# Nanobody edits against archaeal prefoldin subunit beta

Target, prefoldin subunit beta from Archaea: MENDKMEIAQQLQIVVGEVQAVRQQIASLNAQVRELEGTIVAVSKQPDDLALHRQMGSILIEVEDREQLMQDLKLTLNQMASAVESMSQREKELVETYDKLKESLEG

Starting nanobody, numbered sequentially along its chain: EVQLVESGGGLVQPGGSLRLSCAASGFTFGLFIMSWVRQAPGKGLEWVATIQRRGETTDYVDSVKGRFTISRDNAKKSLYLQMNSLRAEDTAVYYCAKMESLDPGSVSRGQGTLVTVSS

Predicted complex (target, then binder):
Amino acid sequence: MENDKMEIAQQLQIVVGEVQAVRQQIASLNAQVRELEGTIVAVSKQPDDLALHRQMGSILIEVEDREQLMQDLKLTLNQMASAVESMSQREKELVETYDKLKESLEG
Amino acid sequence: EVQLVESGGGLVQPGGSLRLSCAASGFTFGLFIMSWVRQAPGKGLEWVATIQRRGETTDYVDSVKGRFTISRDNAKKSLYLQMNSLRAEDTAVYYCAKMESLDPGSVSRGQGTLVTVSS
């Protein structure tokens, strides 16, 4: 058995692990984005004249600038969406690497 | 690359209506909160309207509330702005934008579409 084919098989195992790790990260980011979406909806539905509070450990702190909070939440959501898109591109590149390595073993 | 192409602008009388469209490509449109921004002659960029990824909530600058409606169609990768009861102060170049910054001058946007409201 050629040493090159043994090394390629080892690289395949590494790439499979990396794909699984990236997929787990994408799933985690998507869950955080969905939670943030829910927060944005909840804040948008609160009457303007009711005070909003955010919990920091055991303390509630009043939110003084609701419009700034909403803009910050929306920006954070789009930053997370950009991360999902980048991780999805990395997943695609890893799958392409897997396919190339698999072809090398079978040829 | 990110590409945003606005259309639907034109000359309209006060009280008239226009519907702006934006075609998006080069990114996963449905993942992002989208906005319309505008620039009146000699002025800076101003946020006009923002819409959540699935359209579940919208937000507007006070001067257009009740007159403008933002919407999206994620299957068509398109963003829309229905503008009713147009006023002279709505005259501007309107841009479709992906919100990447709190500063409207720093966001990815298209070439814009001119709306002129004049008698």

All structures and binding effects here are computed rather than measured, and may be mistaken.

## M99E

Problem: Identify the impact of M99E on predicted binding strength.

Solution: It is essentially unaffected, and the start remains the working design. In CDR3, M99 lies against target Q71 and K74 and makes a backbone hydrogen bond to target N78. Glutamate keeps that bond but gives up the packing, and binder Q52 loses contact with target I40. The methionine's packing therefore seems dispensable.

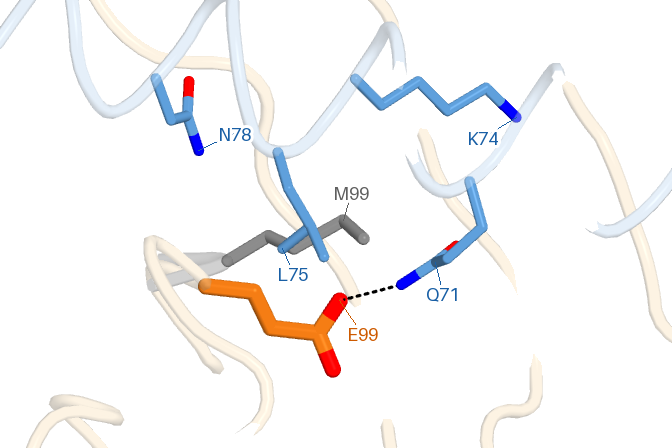
M99E beside target Q71, K74 and N78, with the old side chain gray, the new one orange and target residues blue. Here and below, any dashes link polar atoms that lie close in one sampled model; the text follows the consensus of the predictions, so the two can differ.

## T28H and M99L

Problem: State whether T28H with M99L is favourable or unfavourable for predicted binding.

Solution: Unfavourable, so neither is kept. T28 in CDR1 hydrogen-bonds to target E85 through both backbone and side chain, an arrangement that histidine may not reproduce. The mutant cannot be placed reliably, however, and the leucine in CDR3 could also contribute.

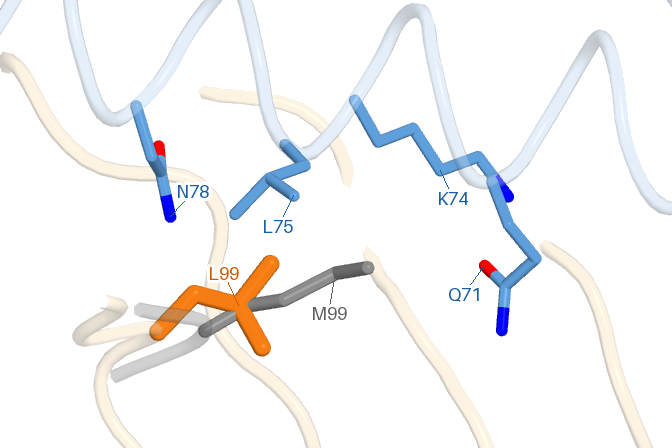
M99L overlaid on the working design's pose, near target Q71, K74 and N78.

## M99E and E100Y

Problem: Gain, loss or no change from M99E with E100Y?

Solution: A predicted loss, and the pair is dropped. E100 in CDR3 only grazes target L75, and the mutant's contacts are uncertain. Since M99E alone looks neutral, the tyrosine is the likely cause, though the contacts do not show why.

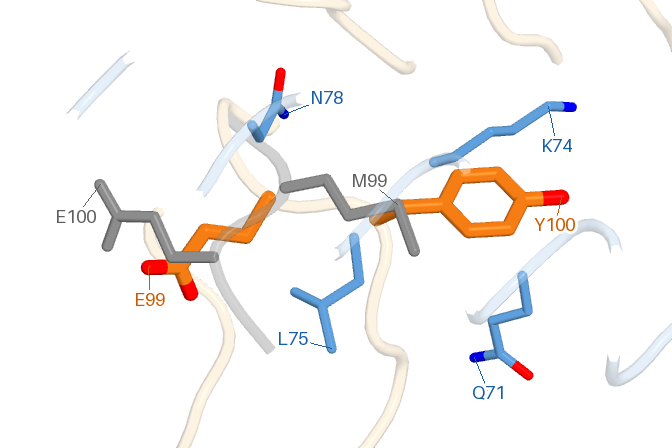
M99E and E100Y with target Q71, K74, L75 and N78.

## T57V

Problem: Tell me plainly whether T57V is expected to help or harm binding.

Solution: It helps in the prediction and enters the working design. T57 in CDR2 merely brushes target I40, V41 and S44, whereas valine settles against V41. Replacing a hydroxyl with a methyl group preserves the branched shape and probably suits this hydrophobic patch better. Binder T50 also trades its packing against target K74 for a hydrogen bond.

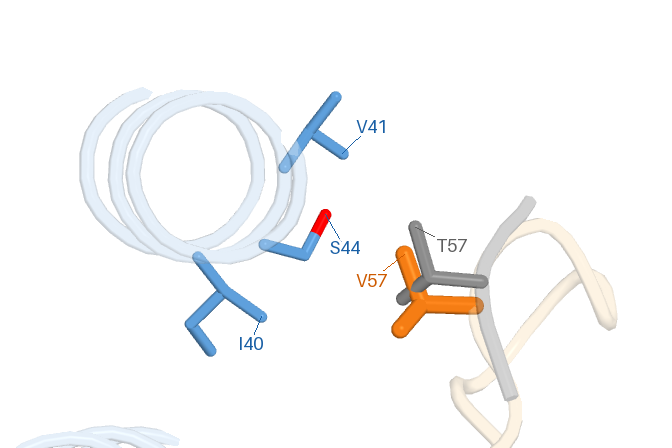
T57V with target I40, V41 and S44.

## F32H and K98Q

Problem: How do F32H and K98Q together affect modelled binding strength?

Solution: It decreases sharply, and both are discarded. F32 in CDR1 spreads across target N78, A81, S82 and E85, while K98 in CDR3 has no lasting target contact. No dependable pose emerges for the mutant. A smaller, more polar ring may cover the helix poorly, or K98 may support its own loop; the effects cannot be separated.

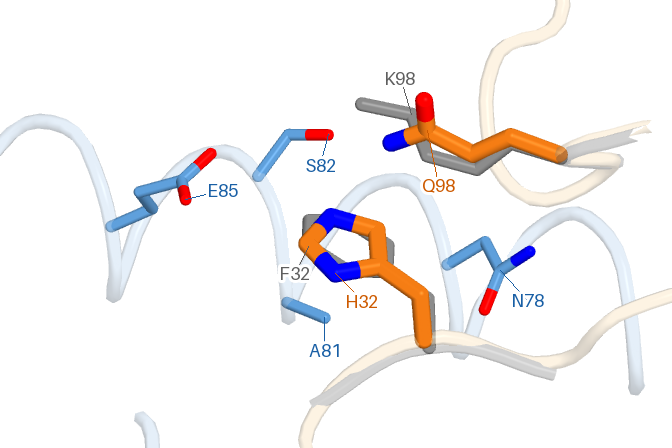
F32H and K98Q overlaid on the working design's pose, with target N78, A81, S82 and E85.

## S101P and G105E

Problem: Is S101P with G105E favourable or unfavourable for computed binding?

Solution: Strongly unfavourable, so the working design stands. Binder S101 skims target L75, binder G105 makes no consistent contact, and the mutant's placement is unclear, so contacts explain little. Adding proline and removing glycine both restrict the backbone, which might distort CDR3.

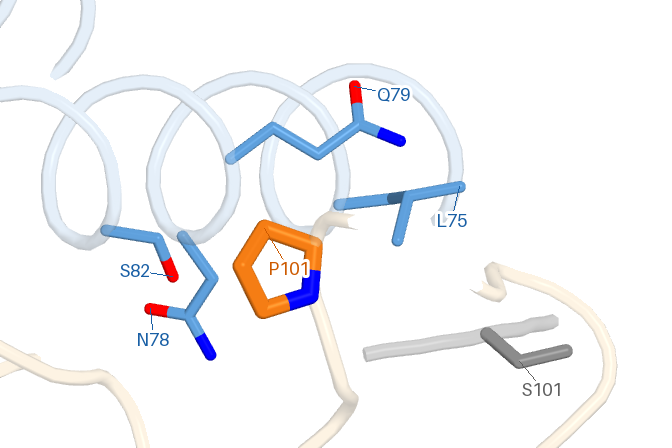
S101P superimposed on the earlier pose, near target L75, N78, Q79 and S82.

## D59W

Problem: Gain, loss or no change from D59W?

Solution: A large predicted loss, so aspartate stays. D59 in CDR2 forms a salt bridge with target K74. The mutant has no trustworthy pose, but uncharged tryptophan cannot supply that pairing, which plausibly accounts for the drop.

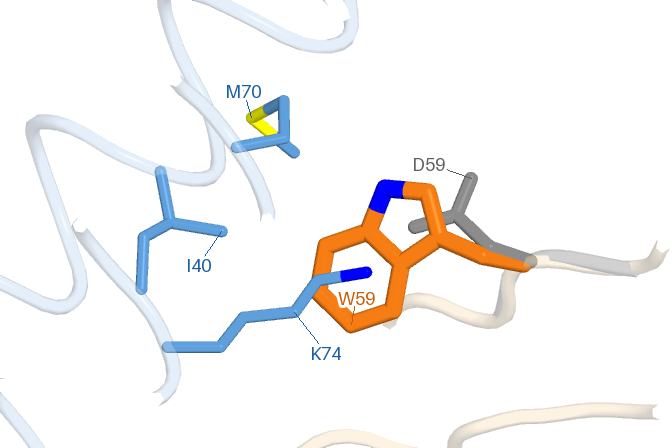
D59W superimposed on the earlier pose, near target I40, M70 and K74.

## R53E

Problem: Plainly, does R53E help or harm predicted binding?

Solution: It harms it greatly and is rejected. R53 in CDR2 forms a salt bridge with target E37 and rests against target L77. The new contacts are unresolved, but glutamate would put a negative charge near E37, probably turning attraction into repulsion.

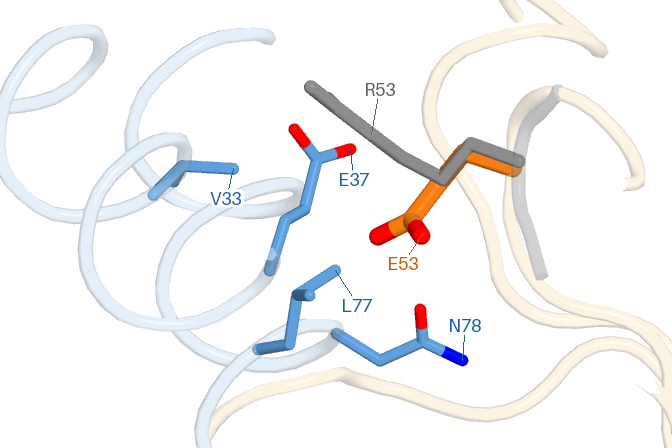
R53E laid over the working design's pose, with target V33, E37 and L77.

## F27M and D59S

Problem: Identify the impact of F27M with D59S on expected binding strength.

Solution: It falls steeply, and neither edit is retained. F27 in CDR1 has only glancing contact with target E85, while binder D59 pairs with target K74. The mutant's binding geometry is uncertain. Serine's lack of charge offers an explanation consistent with D59W, although F27M may add its own cost.

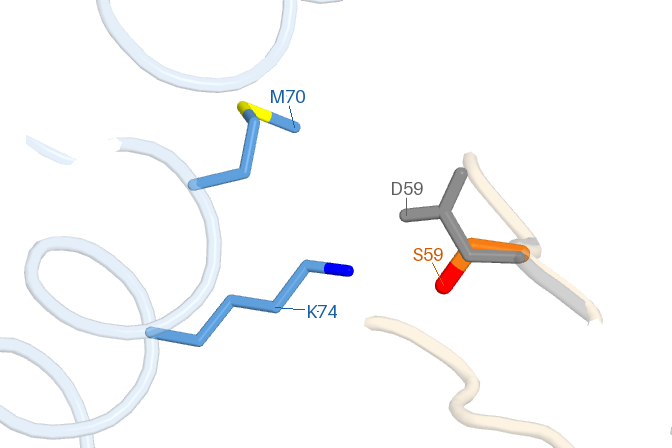
D59S laid over the working design's pose, with target M70 and K74.

## I33L and Q52T

Problem: State whether I33L with Q52T is favourable or unfavourable for modelled binding.

Solution: Strongly favourable, and both join T57V in the working design. In CDR1, leucine keeps isoleucine's packing against target K74, L77 and N78, along with the backbone hydrogen bond to N78. In CDR2, Q52 leans on target I40, while the shorter threonine scarcely reaches it or target E37.

The new contacts appear elsewhere. Binder L31 now meets target A81 and V84, and binder R53 adds a backbone hydrogen bond to target E37, although binder T50 loses its bond to target K74. The pair may let the loops seat more snugly, but neither edit can be credited alone.

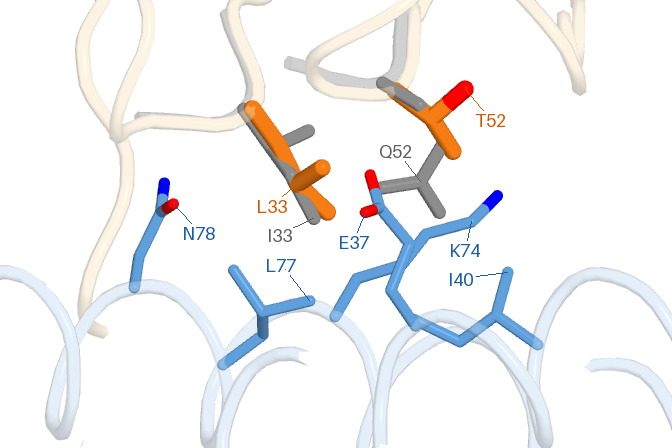
I33L and Q52T with target E37, I40, K74, L77 and N78.

## D59G

Problem: Gain, loss or no change from D59G?

Solution: A large computed loss, so the edit is dropped. Glycine removes the salt bridge to target K74. Binder E100, which in the working design packs against target N78 and makes a backbone hydrogen bond to target Q79, loses both contacts. New packing of binder R53 with target V33, and binder M99 with target K74, does not compensate. Since a tiny replacement fares badly just as a bulky one does, the missing charge is the likeliest common cause.

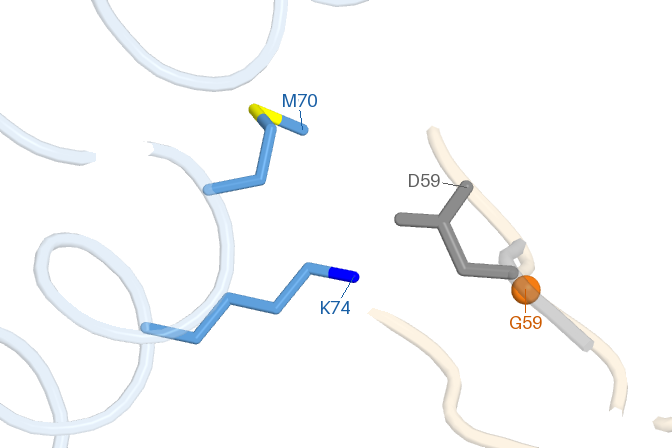
D59G with target M70 and K74.

## F32L and E100Y

Problem: Tell me whether F32L with E100Y helps or harms predicted binding.

Solution: The pair harms it severely and is set aside. Leucine removes the CDR1 ring that covers target N78, A81, S82 and E85. Tyrosine replaces a CDR3 glutamate that now contacts target N78 and hydrogen-bonds to target Q79 and S82. Either change could matter, and the mutant's pose is too uncertain to tell.

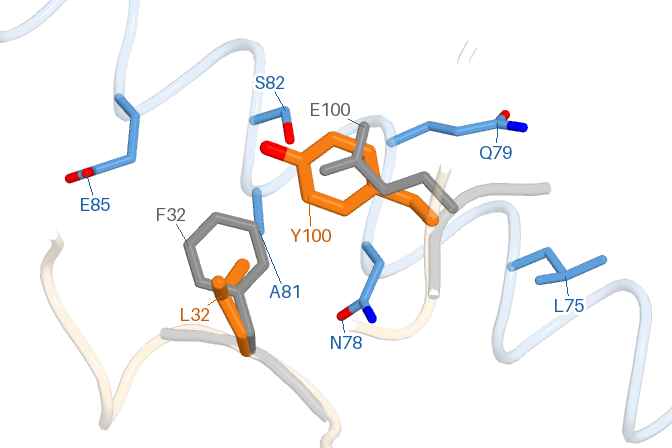
F32L and E100Y overlaid on the earlier pose, with target N78, Q79, A81, S82 and E85.

## F32Y

Problem: What is the impact of F32Y on computed binding strength?

Solution: It decreases, so phenylalanine stays. Tyrosine still lies against target N78, A81 and S82, but exchanges packing with target E85 for a hydrogen bond. Meanwhile, binder E100 loses its hydrogen bond to target S82. The new bond apparently does not repay these losses, a reminder that polar groups must also give up contacts with water.

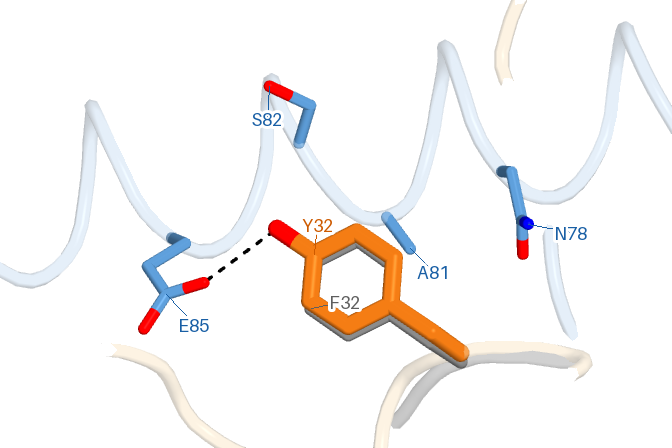
F32Y with target N78, A81, S82 and E85.

## E100Y and L102R

Problem: Is E100Y with L102R favourable or unfavourable for predicted binding?

Solution: Unfavourable, and neither CDR3 edit is kept. Tyrosine sits against target Q71 and K74, abandoning glutamate's contacts with target N78, Q79 and S82. Arginine retains leucine's contact with target Q71 but loses hydrophobic L75. Binder L31 also leaves target A81, and binder R53 and M99 lose their backbone hydrogen bonds to target E37 and N78, respectively. This suggests a shifted fit, to which either edit may contribute.

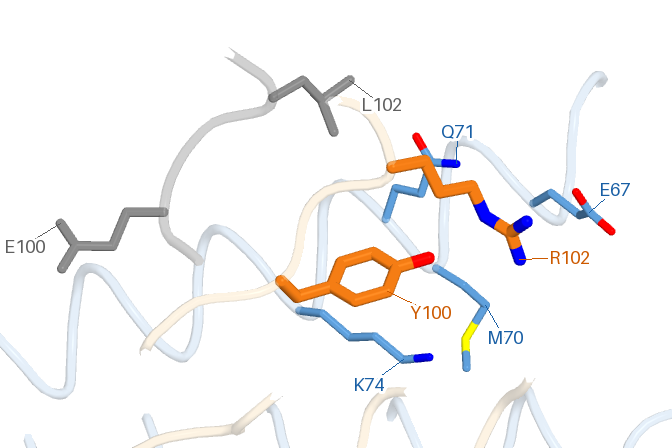
E100Y and L102R near target E67, M70, Q71 and K74, with the earlier binder laid onto the mutant's pose.

## E56D and D59G

Problem: Gain, loss or no change from E56D with D59G?

Solution: A large predicted loss, leaving the working design unchanged. In CDR2, E56 rests against target V41, which the shorter aspartate hardly reaches. Glycine again removes the salt bridge to target K74, and binder R53 loses its backbone bond to target E37. D59G is very costly by itself, so the effect of E56D remains unclear.

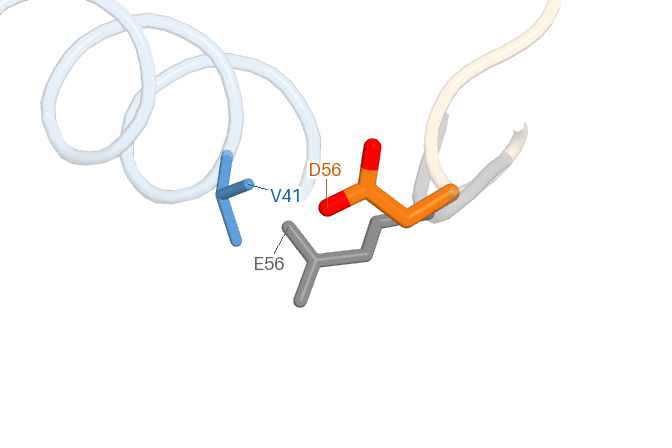
E56D with target V41.

## L31F and T50I

Problem: Tell me plainly whether L31F with T50I helps or harms modelled binding.

Solution: The pair harms it greatly and is discarded. L31 in CDR1 fits against target A81 and V84, whereas phenylalanine only brushes these and target L77 and N78. Position 50 in CDR2 makes marginal contact with target K74 either way. The salt bridge from binder D59 to target K74 disappears, as do binder R53's backbone bond to target E37 and binder E100's packing with target N78. Added bulk at either position may unseat the loops.

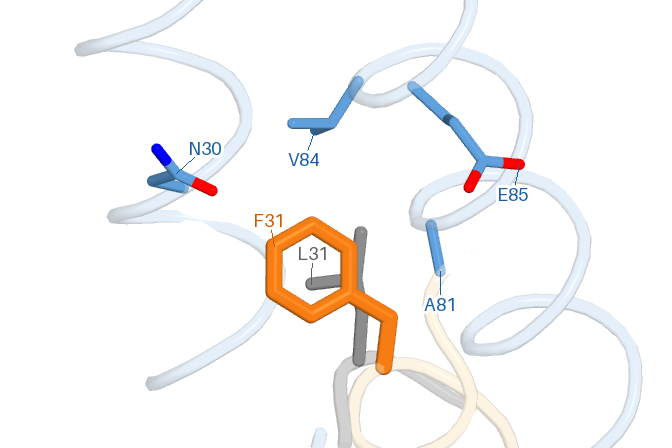
L31F with target N30, A81, V84 and E85.

## The resulting design and what the target favours

The best design carries I33L, Q52T and T57V. It is predicted to bind far better than the start, with moderate confidence in its modelled interface.

Final sequence: EVQLVESGGGLVQPGGSLRLSCAASGFTFGLFLMSWVRQAPGKGLEWVATITRRGEVTDYVDSVKGRFTISRDNAKKSLYLQMNSLRAEDTAVYYCAKMESLDPGSVSRGQGTLVTVSS

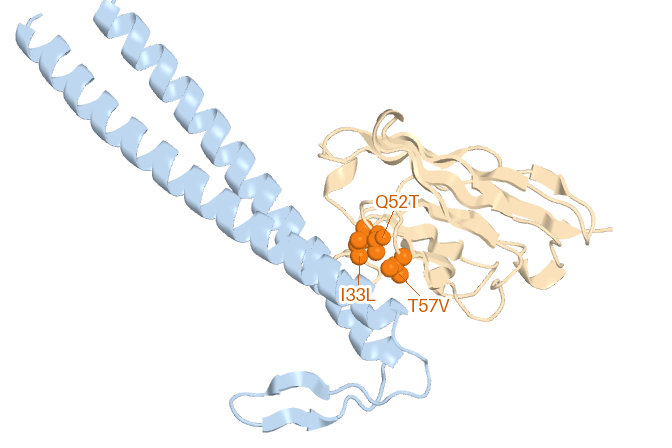
The whole final complex, with the target pale blue, the binder pale orange and the I33L, Q52T and T57V side chains as orange spheres.

The predictions favour complementary charges in CDR2: an acid at binder position 59 for target K74, and a base at 53 for target E37. They also favour nonpolar side chains along the target's helices, with binder V57 against target V41 and S44, and binder L31, F32 and L33 along the stretch from target K74 to E85. Binder L33 and T52 are supported only as a pair.

Hydrogen bonds link binder T28 to target E85, the backbones of binder L33 and M99 to target N78, and binder E100 to target Q79 and S82. Binder E56 adds packing against target V41, and binder L102 against target Q71 and L75. Binder position 99 tolerates glutamate in the starting design.

In the binder, the predictions argue against removing the charge at 59, reversing it at 53, or replacing phenylalanine at 32, even with tyrosine. On the less direct evidence of paired edits, they also favour avoiding tyrosine at 100, extra bulk at 31 and 50, and tighter backbone constraints in CDR3.